Designing a minibinder for a Shinella cupin protein

The target is a putative enzyme of the cupin superfamily from an unclassified Shinella, and the sequence used may be one domain of it. The site takes in several β-strands, neighboring loops and a short helical segment.

Target sequence: MSKSSFHRLHQHGDIVKGMQDIGLSFPDLVLEGNPQEKAHIFYDRPLSQATIGIWESESGTLRFDPYPFDELCIIVEGEVSLVDESGQQDAFKAGDLFIIEKQFRGLWVMPRRLRKFFVELKTA

Starting binder, 74 residues: SIFDDARNLEEIKDVLREYGFEQQNEIEAYGDLVVVTFLTEKKTRATVKAYPDNIYTVTIYFPGGDEIDIVLER

Co-folded model of the target and the binder:
Amino acid sequence: MSKSSFHRLHQHGDIVKGMQDIGLSFPDLVLEGNPQEKAHIFYDRPLSQATIGIWESESGTLRFDPYPFDELCIIVEGEVSLVDESGQQDAFKAGDLFIIEKQFRGLWVMPRRLRKFFVELKTA
Amino acid sequence: SIFDDARNLEEIKDVLREYGFEQQNEIEAYGDLVVVTFLTEKKTRATVKAYPDNIYTVTIYFPGGDEIDIVLER
């Protein structure tokens, strides 16, 4: 049980334990590479509408059909390119922020290791 | 819900296994939260969160983008 009302977030996970290896969240969606994941969750409450954490993946490409979350991504290392079914695309690198919406269909391309803070949002 | 008789994390996992879910990972998060993820052969996903104070949530994600959120207080 937390005893503080404010918490520092660390880009490498828990200050003592770092990040935990989680393997592949979407093994069937991997098109290229072996994008093994690590993560740590800093904030999640039973009735909250958000999960906040740090996430890291090795290089690779996934195809989502669709993406399962509304999510704010805050890139701290590496880059990711998104290419949707309508032909719209963009790339985001360290220092960039973007939102990916549930129902995104398309490519998530990581040419090298990617690390991001994330805010995963629940929608009614 | 199908979880009405499940009293703890392991029993919730057992219910999911009965419905064809296979556990993919389990991580311990800040604040003694445990998160467990599951996947079926048909690509249905589930995330189980075990909070302190015997509160659990189960979110099921269907391939078409629909989802079901279940809150269990024990």

All structures and effects on binding described here are computed, not measured. Each variant is made from the running best and compared with it. The starting design has no reliably predicted position on the target.

1. Binder lysine 49, in strand 3, changes to histidine. Without a reliable pose, the lysine has no known partners. The substitution is predicted to be damaging and is dropped. The binder still does not settle on the target, so contacts offer no explanation.

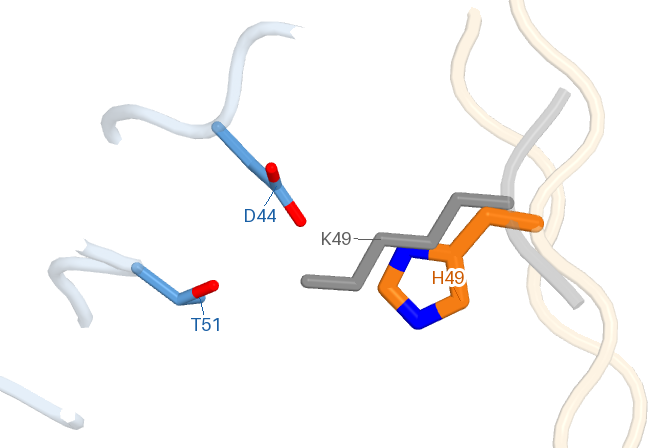
Lysine 49 to histidine near target Asp44 and Thr51, with the old side chain gray, the new one orange and target residues blue. Only one of the repeated predictions is pictured each time, with dashes for its possible hydrogen bonds; a bond that most other predictions lack is treated as absent in the text.

2. This variant changes leucine 33 to asparagine, lysine 49 to tryptophan and threonine 59 to leucine, in strands 2, 3 and 4, all without known contacts. It comes out behind in the prediction. Its placement remains uncertain, and no single substitution can be blamed.

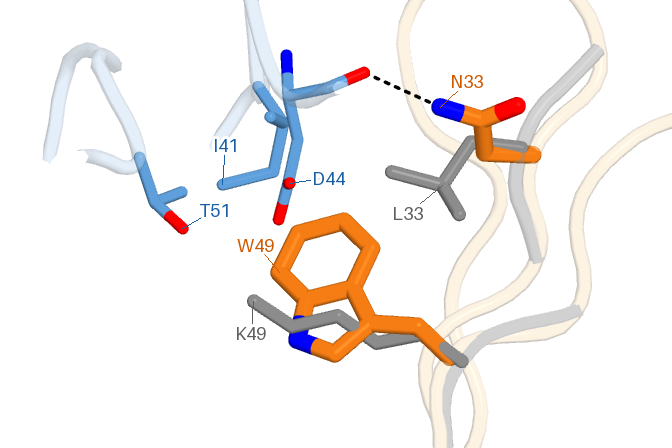
Lysine 49 to tryptophan and leucine 33 to asparagine, with target Ile41, Asp44 and Thr51.

3. In strand 1, tyrosine 30, also without defined partners, changes to aspartate. The change is predicted to be advantageous and gives a new running best. A credible pose appears: binder Asp30 hydrogen-bonds to target His40, packs against His40 and Phe42, and makes a backbone-to-backbone hydrogen bond with Ile41. The short polar side chain may let the strands pair, outweighing the like charge of nearby target Asp14.

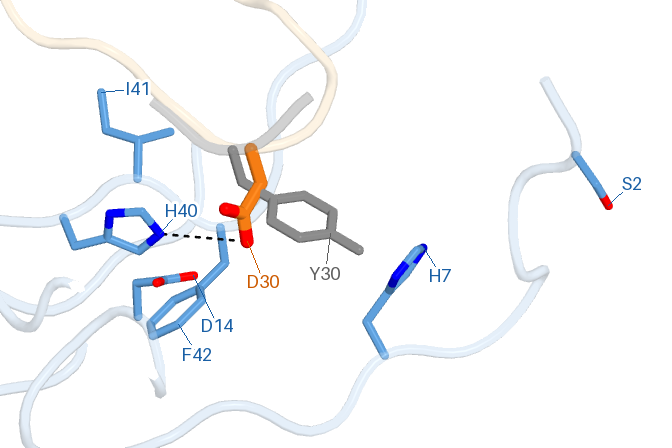
Tyrosine 30 to aspartate, with target Asp14, His40, Ile41 and Phe42.

4. Isoleucine 27, which rests on target Ile22 from strand 1, changes to leucine. The variant comes out ahead in the prediction and is kept. The leucine meets target Gln20 and Ile41 instead. Since the two side chains are equally large and similarly nonpolar, the gain probably reflects shape, leucine branching farther from the backbone.

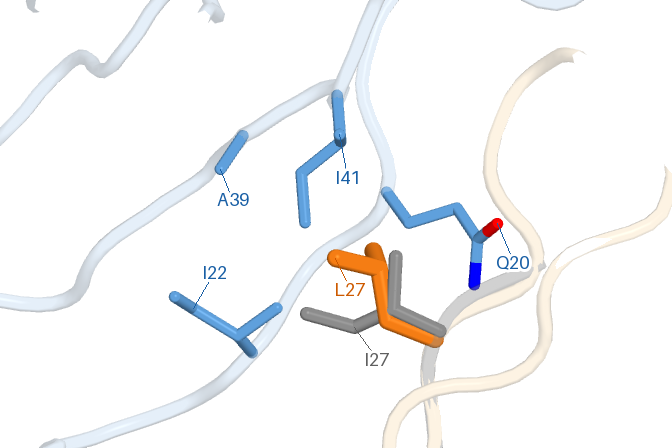
Isoleucine 27 to leucine, with target Gln20, Ile22, Ala39 and Ile41.

5. Threonine 37 in strand 2, with no persistent target contact, changes to methionine. The prediction favors the substitution, which joins the running best. The methionine has no persistent contact either, leaving the gain unexplained.

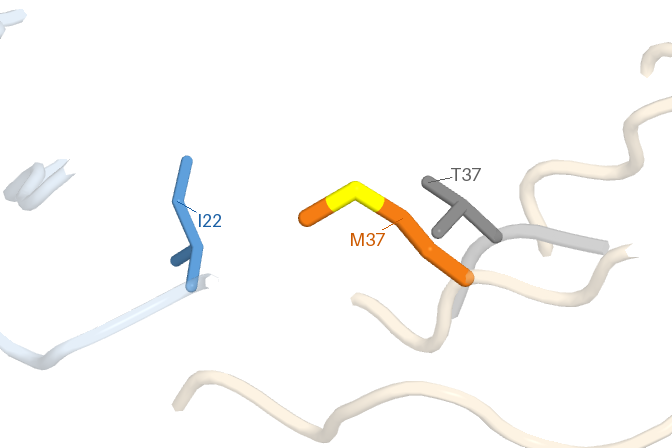
Threonine 37 to methionine, with target Ile22.

6. Alanine 29 changes to phenylalanine, glycine 64 to phenylalanine and aspartate 69 to glutamate. The alanine packs against target Ile41, the loop glycine grazes Asp65, Pro66 and Arg105, and the aspartate grazes Lys122. The combination is predicted to be damaging. Binder Phe29 adds contacts with target Gln20 and His40, and Glu69 forms a salt bridge with target Lys122. However, binder Asp30 loses its backbone bond and its Phe42 contact, and Asn25 slips off target Ile22. Disturbed strand pairing may outweigh the gains.

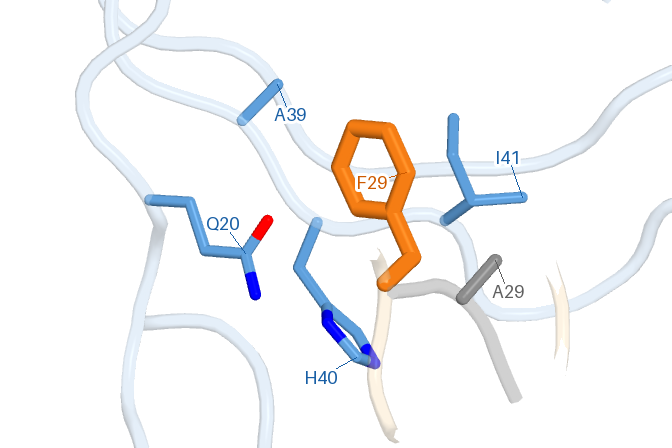
Alanine 29 to phenylalanine, with target Gln20, Ala39, His40 and Ile41.

7. Glutamate 26 changes to tyrosine and leucine 33 to phenylalanine. The glutamate's backbone hydrogen-bonds to target Gln20, and the leucine lies against target Asp44. This variant falls far behind in the prediction. Yet both contacts survive, and the phenylalanine also reaches target Ile41. The contacts neither explain the loss nor show which ring causes it.

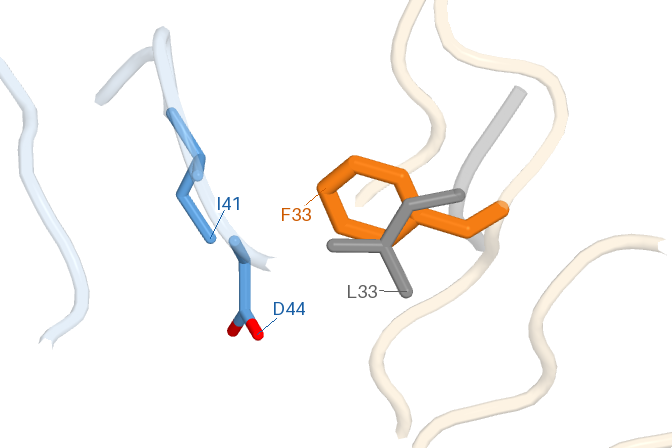
Leucine 33 to phenylalanine, with target Ile41 and Asp44.

8. Alanine 29, against target Ile41 in strand 1, changes to methionine. The predicted effect is damaging. Methionine adds packing on target His40, but binder Asp30 loses its hydrogen bonds to His40 and Ile41, and Asn25 no longer packs on target Ile22. The echo of variant 6 suggests that bulk here pries the strands apart.

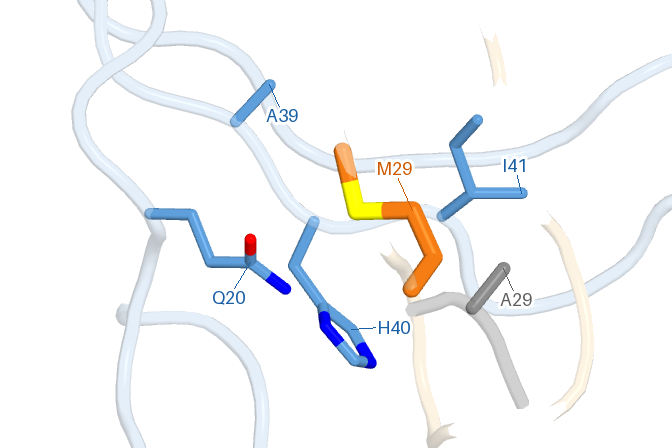
Alanine 29 to methionine, with target Gln20, Ala39, His40 and Ile41.

9. Aspartate 32, a loop residue that only brushes target Met1, changes to phenylalanine. The substitution is predicted to be severely damaging. The ring packs against target Asp44 and the binder shifts. Some new contacts form elsewhere, but binder Ala29 leaves target Ile41 and Asp30 loses its bond to target His40. Accommodating the ring appears to displace strand 1.

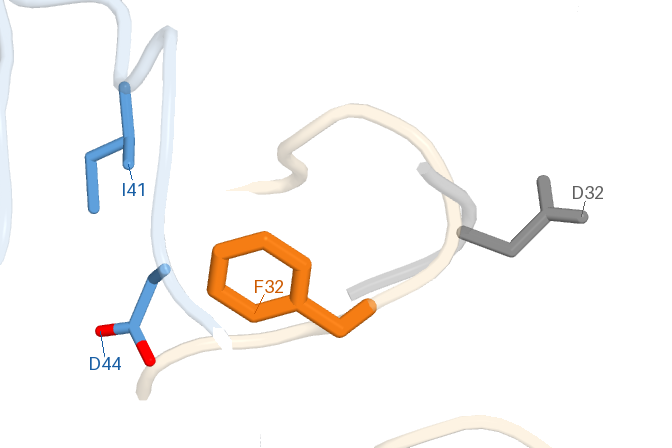
Aspartate 32 to phenylalanine, with target Ile41 and Asp44 and the old binder superimposed on the new pose.

10. Asparagine 25 changes to aspartate. From strand 1, the asparagine packs against target Ile22 and hydrogen-bonds to its backbone. The variant comes out behind in the prediction. The packing stays but the bond disappears, probably because an amide can donate a hydrogen to a backbone carbonyl and a carboxylate cannot.

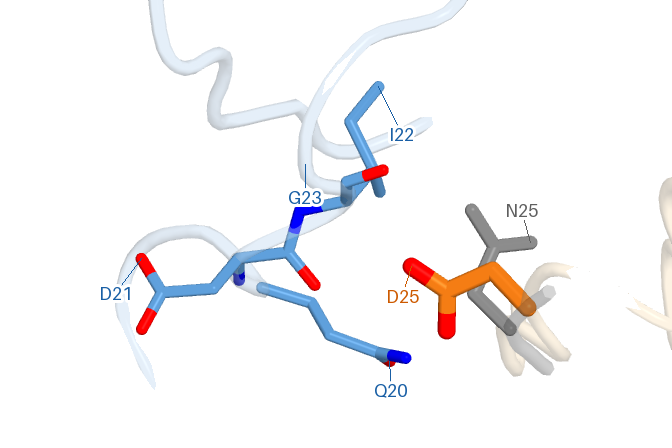
Asparagine 25 to aspartate, with target Gln20, Asp21, Ile22 and Gly23.

11. Leucine 27, which in the running best lies against target Ile22, changes to glycine. The prediction puts this variant far behind. Only a glancing contact with target Gln20 remains. Removing the side chain likely leaves a nonpolar patch uncovered, and glycine may also loosen the strand.

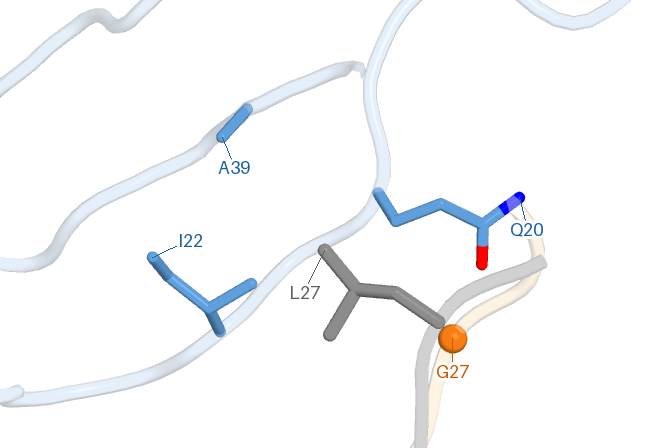
Leucine 27 to glycine, with target Gln20, Ile22 and Ala39.

12. Glutamine 24 in strand 1 changes to leucine, and valine 71 in strand 5 to arginine. Neither original residue contacts the target consistently. The pair is predicted to be advantageous, and both are carried forward. Binder Leu24 packs on target Pro27, Arg71 grazes target Pro46 and Leu47, and binder Leu39 now meets target Asp28. Covering the nonpolar proline ring is a plausible benefit, although the two substitutions are not tested separately.

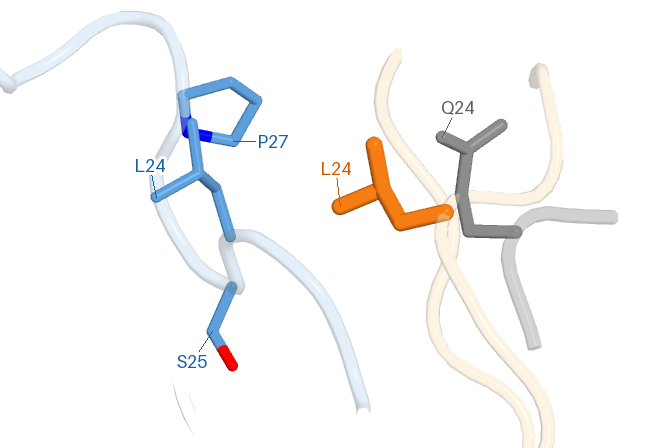
Glutamine 24 to leucine, with target Leu24, Ser25 and Pro27.

13. Alanine 29, still resting on target Ile41, changes to glycine. The variant trails the running best in the prediction. Glycine only skims target His40 and Ile41, and binder Asp30 stops packing on His40. In this background, the methyl group seems to supply useful packing without crowding.

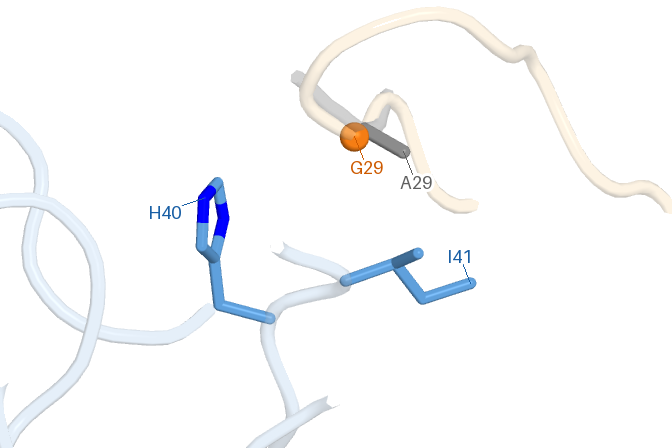
Alanine 29 to glycine, with target His40 and Ile41.

14. Glycine 31, in a loop with no regular target partner, changes to aspartate. The substitution is predicted to be tolerated, with no clear gain, and is not kept. The aspartate forms a salt bridge with target Arg45, while the binder's own Arg45 loses its bridge to target Asp28. These changes may cancel.

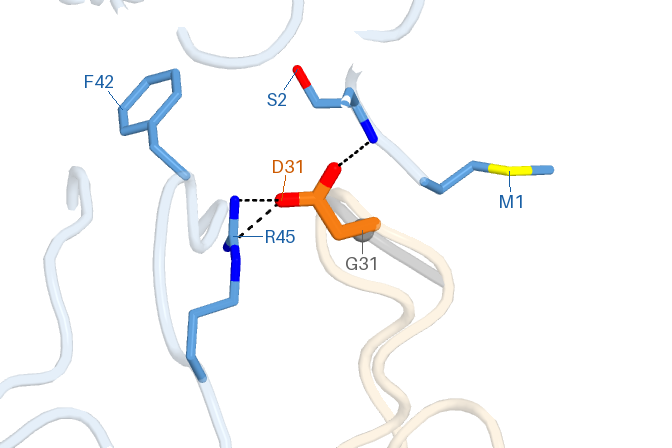
Glycine 31 to aspartate, with target Met1, Ser2, Phe42 and Arg45.

15. Binder aspartate 14, in helix 1 and without lasting target contact, changes to alanine. The variant comes out about level in the prediction, and the running best stands. Alanine also finds no partner, as expected for a position away from the interface.

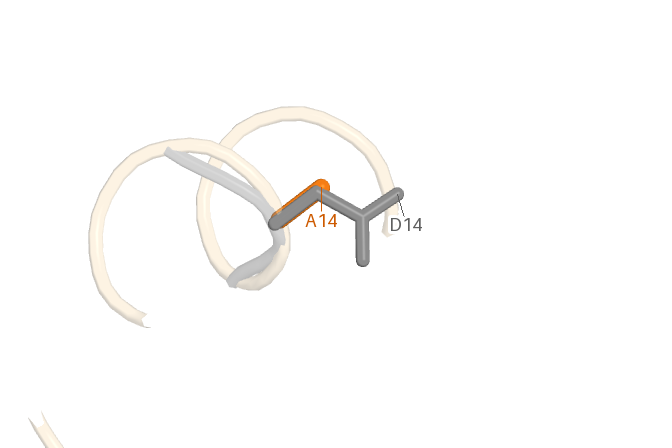
Binder aspartate 14 to alanine, with no target residue near enough to show.

16. This variant changes alanine 29 to glycine, threonine 40 to serine and glutamate 67 to threonine. The alanine packs on target Ile41, the threonine has no regular partner, and the glutamate, in strand 5, forms a salt bridge with target Lys102. It comes out ahead in the prediction, and all three are kept. Binder Gly29 skims target His40 and Ile41, Ser40 has no steady contact, and Thr67 only brushes target Lys102 and Thr123. Meanwhile, binder Leu33 and Val35 close onto target Ile41, perhaps compensating for the lost methyl group and bridge. Glycine alone is unfavorable in variant 13, so the gain apparently depends on one or both accompanying substitutions.

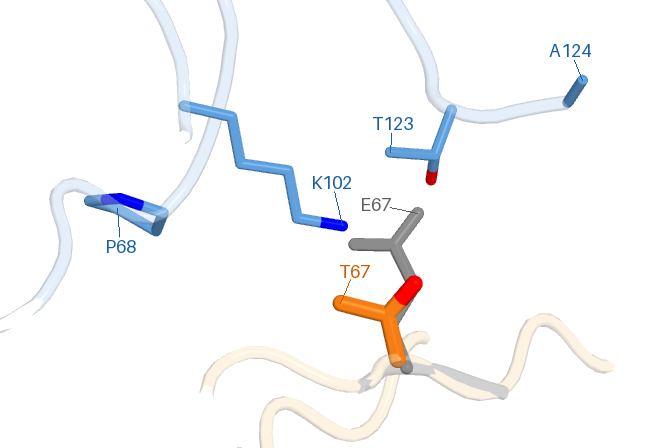
Glutamate 67 to threonine, with target Pro68, Lys102, Thr123 and Ala124.

17. Aspartate 30 changes to histidine and arginine 45, in strand 3, to methionine. The aspartate engages target His40, Ile41 and Phe42, close to Asp14. The arginine bonds to the backbone of target Ser25, packs on Phe26 and forms a salt bridge with Asp28. The pair is predicted to be strongly damaging. Histidine keeps the Ile41 backbone bond and Phe42 packing but loses His40, and methionine keeps only Phe26. The lost polar bonds probably matter more than relief from the like charge or a new bridge from binder Lys43 to target Asp28, though each substitution's share is unknown.

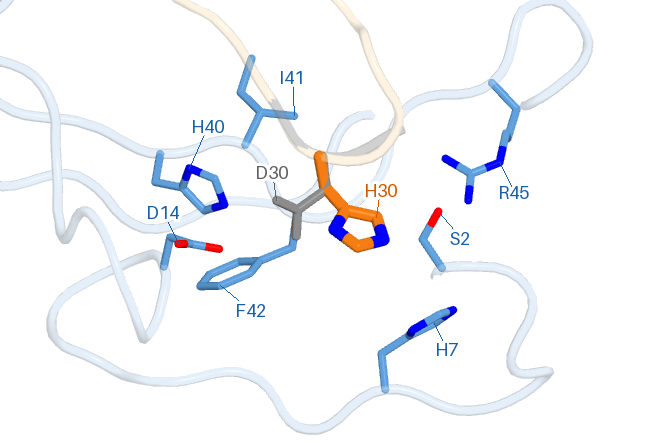
Aspartate 30 to histidine, with target Asp14, His40, Ile41 and Phe42.

18. Glutamate 28 changes to glycine, lysine 49 to arginine and tyrosine 51 to phenylalanine. The glutamate's backbone bonds to target Gln20. The lysine forms a salt bridge with target Asp44 and a hydrogen bond with Thr51. The tyrosine hydrogen-bonds to target Asp44 and Lys122 and packs along Asp44, Arg45 and Pro46. The prediction places this variant behind. Glycine keeps the backbone bond, and arginine adds a bridge to target Glu120 but approaches the like-charged Lys122. Phenylalanine, lacking the hydroxyl, retains only the packing. Binder Asp30 gains a bridge to target Lys17 but loses its bonds to His40 and Ile41. The missing hydrogen bonds are a likely cost.

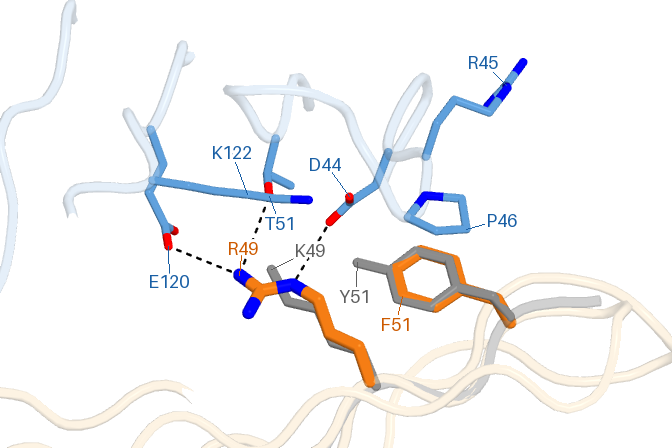
Tyrosine 51 to phenylalanine and lysine 49 to arginine, with target Asp44, Arg45, Pro46, Thr51, Glu120 and Lys122.

19. Binder leucine 24, packed against target Ser25 and Pro27, changes to tyrosine. The predicted damage is large. Tyrosine keeps both contacts and adds a hydrogen bond to the Ser25 backbone, but binder Val35 leaves target Ile41 and Leu39 leaves target Pro27. The larger ring may keep strand 2 from seating closely.

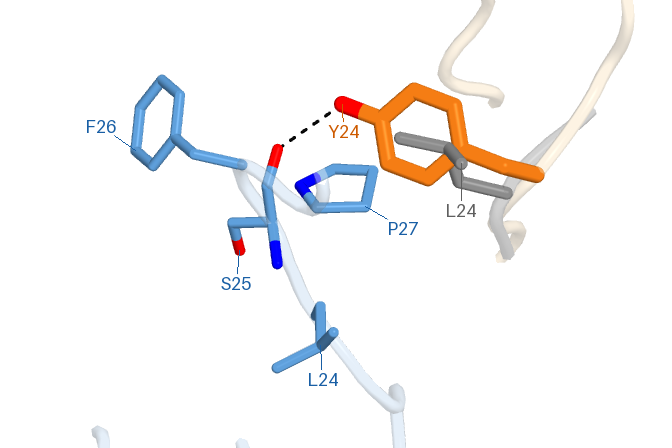
Leucine 24 to tyrosine, with target Leu24, Ser25, Phe26 and Pro27.

The overall best is variant 16, which has a confidently modelled interface and is far ahead of the start in the prediction. It differs from the start at Leu24, Leu27, Gly29, Asp30, Met37, Ser40, Thr67 and Arg71.

Final sequence: SIFDDARNLEEIKDVLREYGFEQLNELEGDGDLVVVMFLSEKKTRATVKAYPDNIYTVTIYFPGGDTIDIRLER

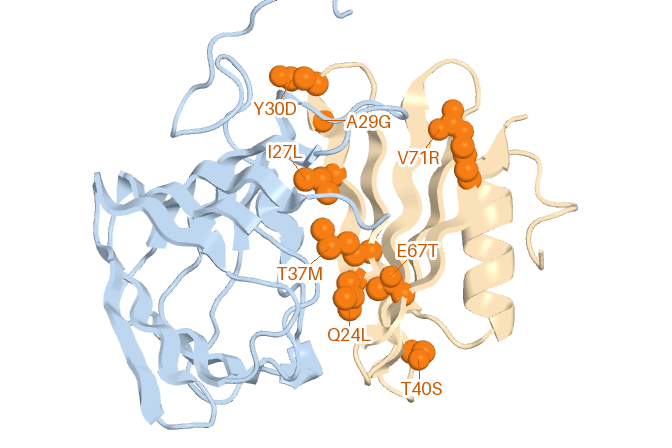
The final complex, with the target pale blue, the binder pale orange and side chains that differ from the start as orange spheres.

For this target, the predictions favor a binder whose first strand lies closely along the site. Binder position 30 suits aspartate, bonding to target His40 and pairing through its backbone with Ile41. Position 25 suits a hydrogen-bond donor, asparagine, for the backbone of target Ile22. Leucine at 27 covers target Ile22, Ala39 and Ile41, and leucine at 24 covers Pro27. Position 29 does best small, with glycine favored only alongside other substitutions. From strand 2, aliphatic side chains at 33 and 35 pack on target Ile41, and one at 39 on Pro27.

Strand 3 supplies modelled polar contacts: binder Arg45 to target Asp28, Lys49 to target Asp44, and the Tyr51 hydroxyl to target Asp44 and Lys122. These residues are changed only in combinations once a pose exists, so their individual worth is uncertain.

The predictions disfavor bulky side chains at binder position 29, aromatic rings at 24 and 32, aspartate at 25 and glycine at 27. An added contact tends not to pay when it costs the strand pairing or the packing around target Ile41.